# Side-chain swaps in a minibinder against an Actinomycetes Zn-ribbon-like protein

Target sequence: MGEADLAELLAFIPRWLAVVDAETPRQRAAELNELLTMSSSHPRLTDHADGGWHIHYRDDDLGLAGVVRAVVSVGTALHLTGRGMDRLSRCALAECGRAYGDFTRAGRQRYCSHACANRDAVRRFRARRAERSG

Starting binder sequence: EEEEFSVREYIEELIGALIFALDRVARRLKEERERSSDRDRDALDVEIEEIEDELEEFKDNPEDADEDDAQEYLFQIIILFLQALIL

Predicted complex (target, then binder):
Amino acid sequence: MGEADLAELLAFIPRWLAVVDAETPRQRAAELNELLTMSSSHPRLTDHADGGWHIHYRDDDLGLAGVVRAVVSVGTALHLTGRGMDRLSRCALAECGRAYGDFTRAGRQRYCSHACANRDAVRRFRARRAERSG
Amino acid sequence: EEEEFSVREYIEELIGALIFALDRVARRLKEERERSSDRDRDALDVEIEEIEDELEEFKDNPEDADEDDAQEYLFQIIILFLQALIL
């Protein structure tokens, strides 16, 4: 892997996080469309069957960074259109802050994992006890 | 032949490409980590191991997953990959 490929991937990260941190579904879509356009792959929407749109890209035209950017951009689009535009957030546990996708039925997930949810609950419980004691 | 393109097969292609890319990025980051702390190395190794475990689970269950399940695996792997880069 070349130095240019790594630099391209590192430069891509803040752009993808802008999708995660978007304030509205419309803004999130706009940010994601920018990523889809910026992919060196030219994704083609193909409708071979009655089943809908199919995204296609060409691996032989891309370096490693280009393939990764295309896969991430398309995969994010598939998630948001399939699950809902609000189903991408950051973990509510401050020391975590990981981006996560919400696959739950209710769509009200606040933590990237059950472990982080439990850790935060324990922290809040202990903080309450410390406050009462103090 | 004209029906070779399916959403599930496309997602599997995307996952394969991402794992190929991840292996190359992880090796590069491990080389940079030799110039950084051992604690950062341990965290990266854990993230890589989680990604490899998730891939193995996906490969072992291709018939059970429908398009929604395949999309979910893809996005979970994408998230893990990006978290490894952020470290």

The target is a conserved Actinomycetes protein with a Zn-ribbon-like motif, and the binder has 87 residues in three helices. Binder helices 1 and 3 lie against a largely nonpolar target helix running through L64, V68, V71, G75 and H79. Around it are the target's L6, L9, I13 and W16, the stretch from H54 to R58, and a patch including R98 and F103.

Nothing here was tested at the bench: all structures and effects on binding are computed. Each round applies its swaps to the baseline, the best binder so far.

## Round 1: F20Y/L74F

F20Y/L74F gives a large predicted loss. In the baseline, binder F20 only grazes target L64, and binder L74 grazes target V71, G75 and L78. The variant cannot be placed reliably, so its contacts are unknown. An added hydroxyl or a bulkier ring may fit poorly against these nonpolar surfaces.

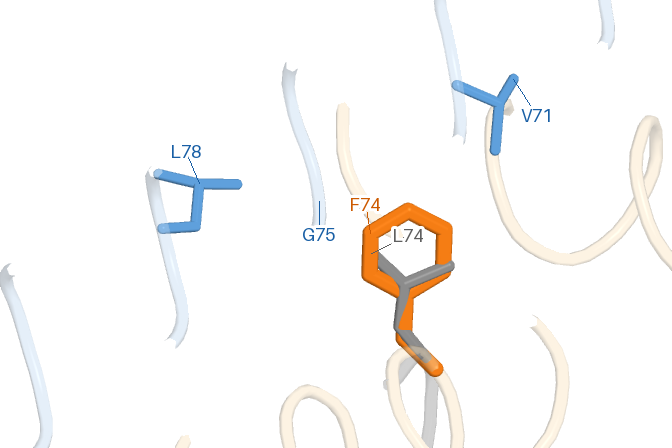
L74F beside target V71, G75 and L78, with the old side chain gray, the new one orange and target residues blue. Here and below, any dashes link polar atoms that lie close in one sampled model; the text goes by what most predictions agree on, which may be fewer bonds.

## Round 2: I11V/F81M

Predicted affinity falls sharply with I11V/F81M, and no dependable complex emerges. Binder I11 makes marginal contact with target L78, while binder F81, on helix 3, rests on target V68. Both replacements are smaller, so reduced hydrophobic coverage is a plausible cause.

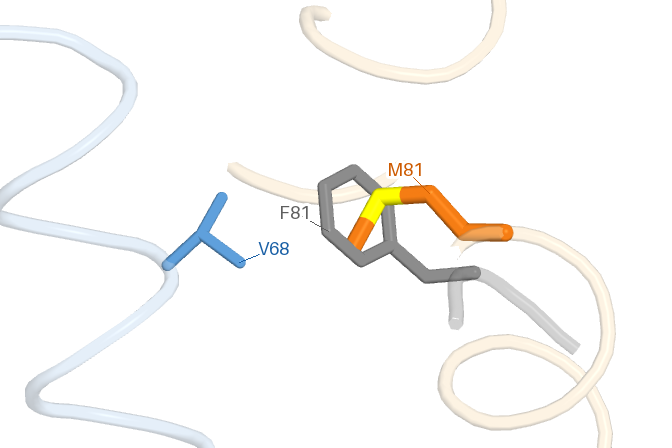
F81M with target V68.

## Round 3: F5W/F81Y

The F5W/F81Y variant ranks far lower, with an uncertain binding mode. Binder F5, in the loop before helix 1, normally lies against target H54 and I55. Tryptophan needs more room there, and tyrosine at 81 could bring a hydroxyl near target V68, which cannot hydrogen-bond through its side chain.

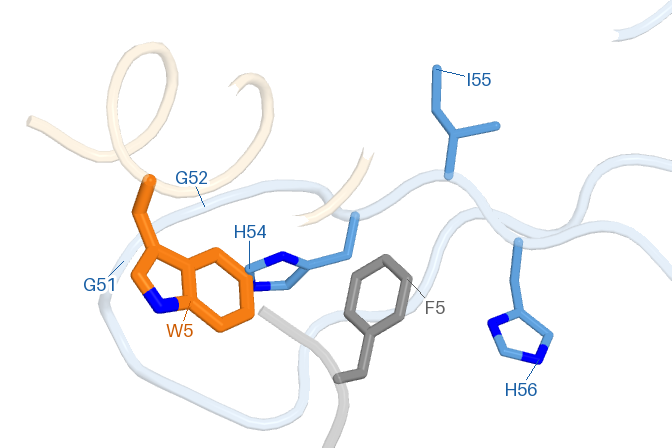
F5W, laid onto the earlier design's pose, with target G51, G52, H54, I55 and H56.

## Round 4: E32Y/I78F

E32Y/I78F is expected to reduce affinity greatly. Binder E32 just brushes target L6, whereas binder I78 sits against target V72 and G75. Glycine lets a partner helix approach closely, and a phenyl ring might obstruct that approach. Without a reliable model of the complex, this remains an inference.

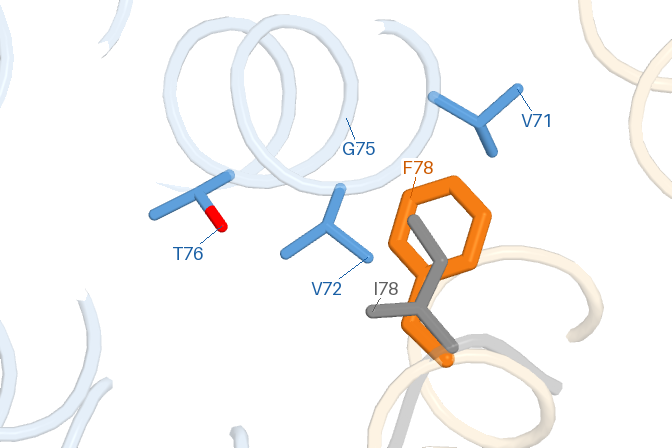
I78F with target V71, V72, G75 and T76.

## Round 5: L14F/E72L

Combining L14F with E72L brings a large predicted loss and leaves the binder's position unresolved. In the baseline, binder L14 contacts target V71, and binder E72 forms a salt bridge with target R83 while touching F103. Leucine cannot keep that charge pair, and the larger ring at 14 may add crowding.

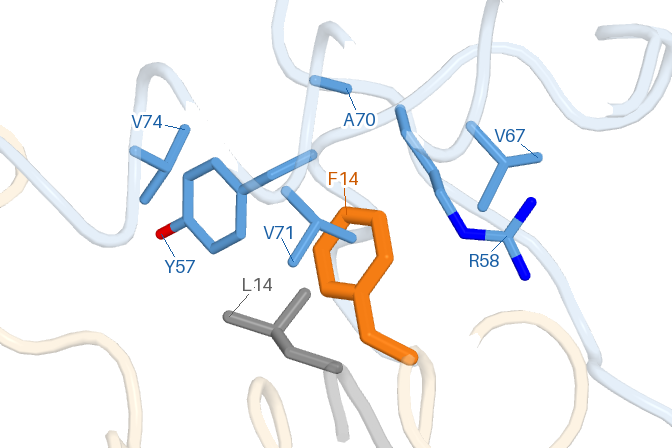
L14F with target Y57, R58, V67, A70, V71 and V74.

## Round 6: V7I/L14F

V7I/L14F ranks lower, again without a trustworthy placement. Binder V7 has no persistent target contact to lose. L14F is common to this loss and the last, which suggests that a ring fits poorly beside target V71, although neither round tests it alone.

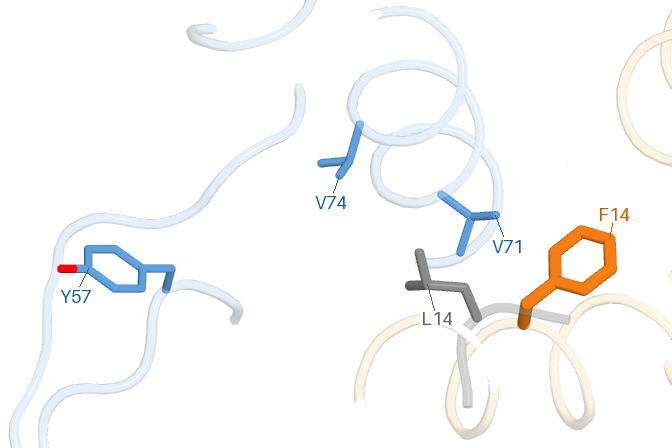
L14F with target Y57, V71 and V74.

## Round 7: L14E/F81I

With L14E/F81I, predicted affinity falls. The swaps put a charge where binder L14 meets target V71 and replace the ring over target V68 with a shorter, branched side chain. The complex is too uncertain to show which change matters.

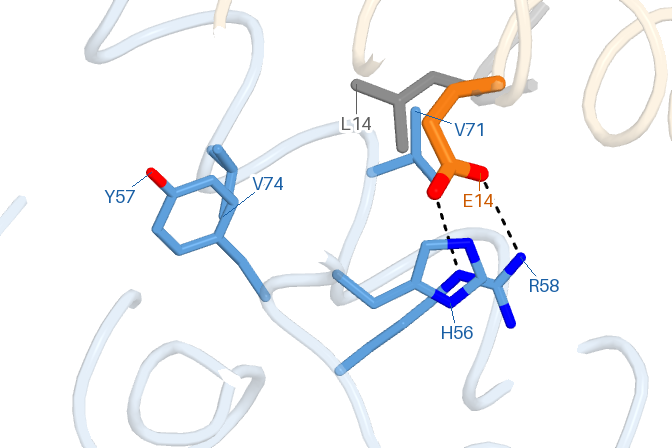
L14E with target H56, Y57, R58, V71 and V74.

## Round 8: L14Q/F81I

L14Q/F81I ranks far lower and also lacks a reliable binding mode. It differs from the previous variant only in having glutamine for glutamate at binder position 14. The steeper drop hints that, among polar side chains, a negative charge is better tolerated here, perhaps because target R58 is nearby.

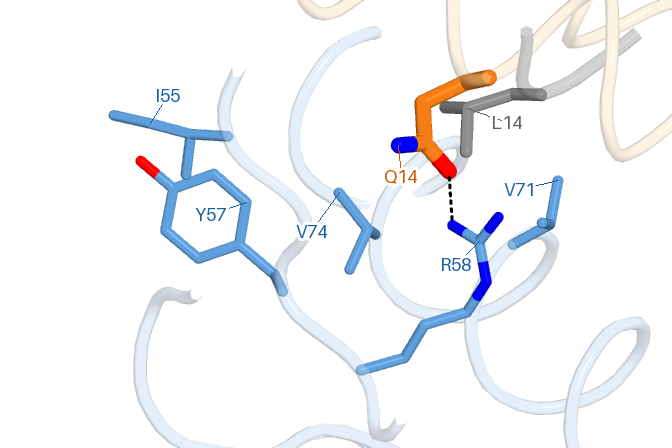
L14Q with target I55, Y57, R58, V71 and V74.

## Round 9: Y10S/I11K

A large predicted loss follows Y10S/I11K. Binder Y10, on helix 1, spans target I55, Y57 and V74, a surface that serine is too short to cover. Lysine at 11 also introduces charge near target L78. Either could explain why the model finds no convincing placement.

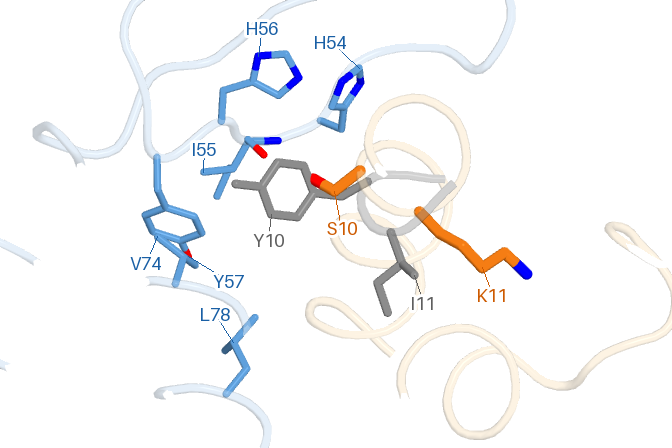
Y10S/I11K with target H54, I55, H56, Y57, V74 and L78.

## Round 10: V7H/F75L

V7H/F75L is expected to reduce affinity. Binder F75, on helix 3, fills a broad pocket lined by target G75, T76, H79, L88, G101 and F103. Branched leucine may match that shape poorly, or histidine at 7 may be responsible; the variant's contacts cannot be established.

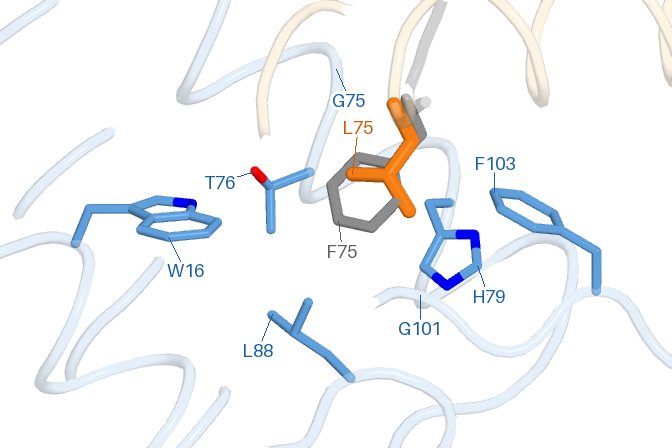
F75L with target W16, G75, T76, H79, L88, G101 and F103.

## Round 11: F5R/Y10K

Predicted affinity drops steeply for F5R/Y10K, whose orientation on the target is unresolved. Both binder rings that meet target I55 become flexible, positively charged side chains. Burying those charges would probably be costly. The starting design is still the baseline.

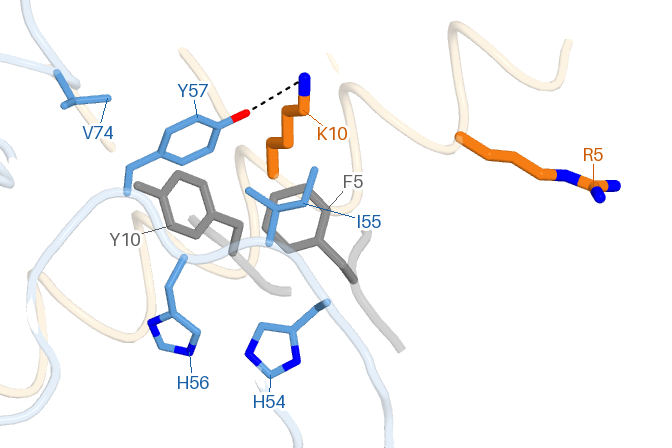
F5R/Y10K with target H54, I55, H56, Y57 and V74.

## Round 12: Y10F/L85Y

The Y10F/L85Y pair ranks lower and yields no dependable complex. The first swap removes only a hydroxyl from the binder ring beside target Y57 and V74. The second puts a larger, more polar side chain where binder L85 meets target L9 and I13, and is chemically the likelier source of strain.

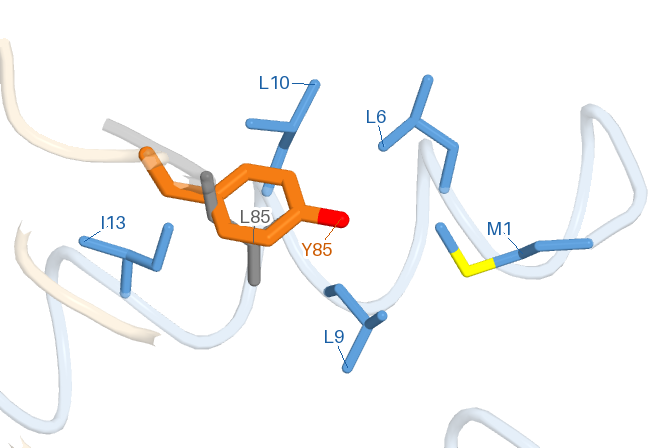
L85Y with target M1, L6, L9, L10 and I13.

## Round 13: F75M/Q83R

F75M/Q83R gives a predicted gain and becomes the baseline. Binder M75 retains target T76, H79 and F103 but gives up the ring's contacts with G75, L88 and G101. Binder R83 lies against target R98, as glutamine did, and adds a hydrogen bond to the target's A99 backbone. Elsewhere, binder I79 gains target Y100, while binder F5 and L82 lose target I55 and V72, respectively.

Methionine's flexibility or the new hydrogen bond may outweigh the repulsion between neighboring arginines, but the two swaps cannot be credited separately.

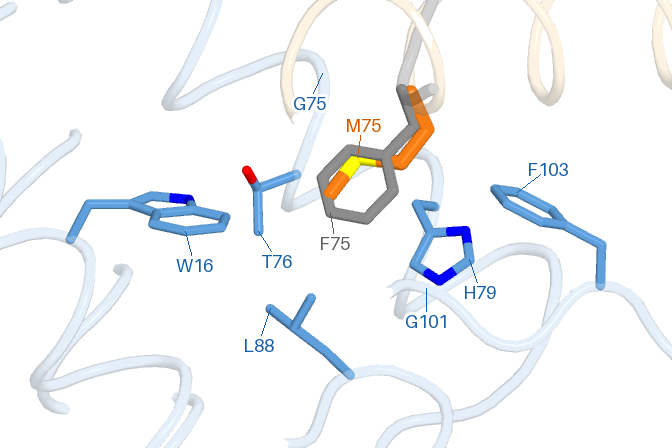
F75M with target W16, G75, T76, H79, L88, G101 and F103.

## Round 14: L14E/I86M

Predicted affinity rises with L14E/I86M, and both swaps are carried forward. In the baseline, binder L14 touches target I55 and V71; glutamate keeps V71 and forms a salt bridge with target R58. Binder M86 retains isoleucine's contact with target I13 and reaches L17. Binder E13 also gains a hydrogen bond to target H56, and binder Y10 and L18 pick up target Y57 and V68.

Glutamate seems suited to this boundary between nonpolar and positive surface. Its loss in round 7 may therefore reflect the accompanying F81I or the different baseline.

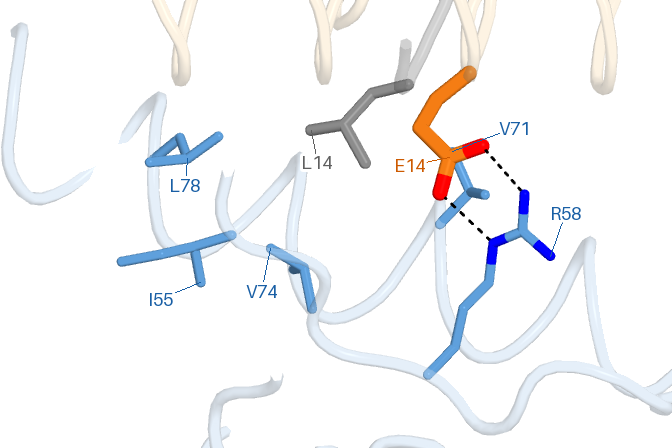
L14E with target I55, R58, V71, V74 and L78.

## Round 15: Y10M/M86V

Y10M/M86V leaves predicted affinity about the same, so the baseline stands. Binder M10 keeps tyrosine's contacts with target H56 and Y57 and trades V74 for I55. The shorter V86 holds target I13 but not L17, and binder A21 and R28 lose target L64 and M1. Neither the ring at 10 nor the reach to L17 appears essential, though opposing effects could cancel.

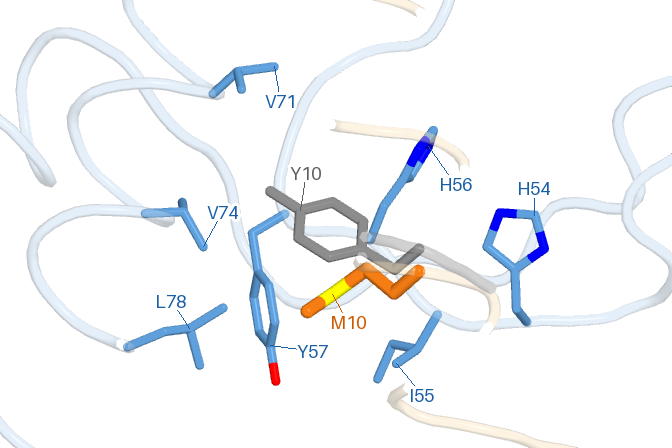
Y10M with target H54, I55, H56, Y57, V71, V74 and L78.

## Round 16: Y10F/I79L

Y10F/I79L is expected to enhance affinity and becomes the baseline. Binder F10 leaves target H56 and Y57 for V71 while keeping V74. Binder L79 adds target W16 and F103 to isoleucine's contact with Y100, perhaps because branching farther from the backbone suits this aromatic pocket.

Helix 1 contacts also shift: binder F5, A17 and F20 gain target L78, V67 and M1, while binder L18, A21 and R28 lose target V68, L64 and M1. Since Y10F also appeared in the round 12 loss, its own contribution is uncertain.

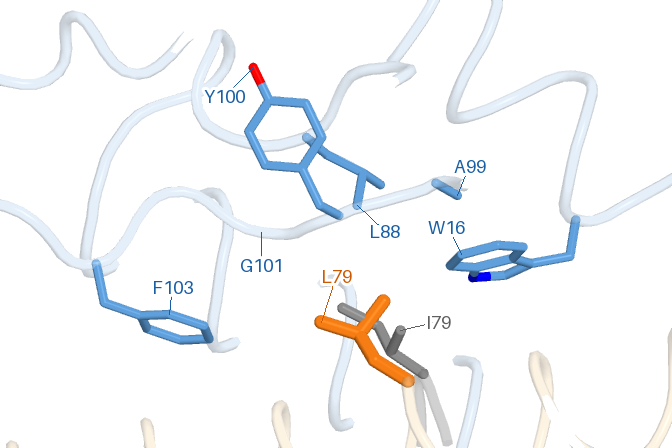
I79L with target W16, L88, A99, Y100, G101 and F103.

## Round 17: E9K/A21S

E9K/A21S ranks far lower and is not kept. Binder E9 has no lasting target contact, and lysine only skims target G51. Binder A21 lightly touches target M1 and V68; serine lightly touches L64, V67 and V68. Binder F10 trades target V71 for Y57, and binder F5 and A17 lose target L78 and V67. A hydroxyl facing nonpolar surface, or the charge reversal, may unsettle helix 1, but these modest changes do not fully explain so large a drop.

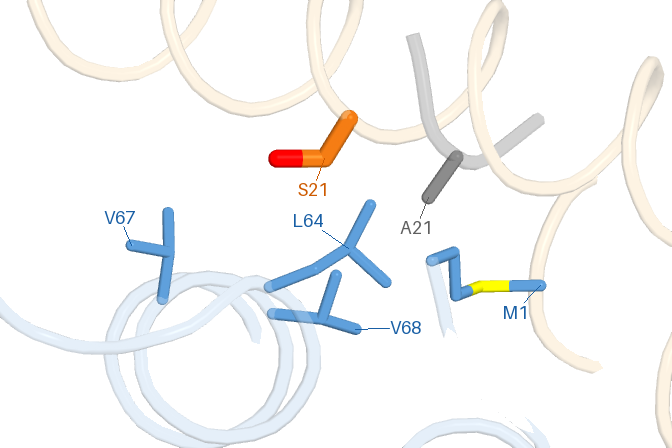
A21S with target M1, L64, V67 and V68.

## The final design

The best design comes from round 16 and carries Y10F/L14E/F75M/I79L/Q83R/I86M. It ranks far higher than the start, and its interface is modelled with confidence.

Final binder sequence: EEEEFSVREFIEEEIGALIFALDRVARRLKEERERSSDRDRDALDVEIEEIEDELEEFKDNPEDADEDDAQEYLMQIILLFLRALML

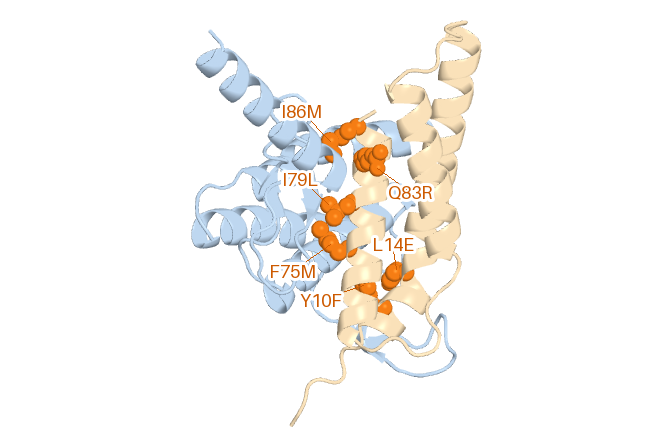
The final complex, with the target pale blue, the binder pale orange and side chains that differ from the start as orange spheres.

## What the target wants from a binder

The predictions favor a mostly hydrophobic helix 3, though every swap was assessed in a pair. On the binder, this means M75 against target T76, H79 and F103, I78 against V72 and G75, and L79 among W16, Y100 and F103. Binder F81 covers target L9 and V68, and every variant replacing it ranks lower. Binder L82, L85 and M86 extend the nonpolar face across the target helix bearing I13 and W16.

On helix 1, the models favor a sizeable, mostly nonpolar residue at binder position 10, with phenylalanine near target V71 and V74 in the best design, and L18 against V71. Polar contacts border this core: binder E13 hydrogen-bonds to target H54 and H56, and binder E14, E47 and E72 pair with target R58, R98 and R83, respectively. Binder R83 is tolerated beside target R98 despite their like charges.

The predictions argue against larger aromatic rings at binder positions 14, 74, 78 and 85, serine or lysine at 10, removing the acid at 72, and combining lysine at 9 with serine at 21.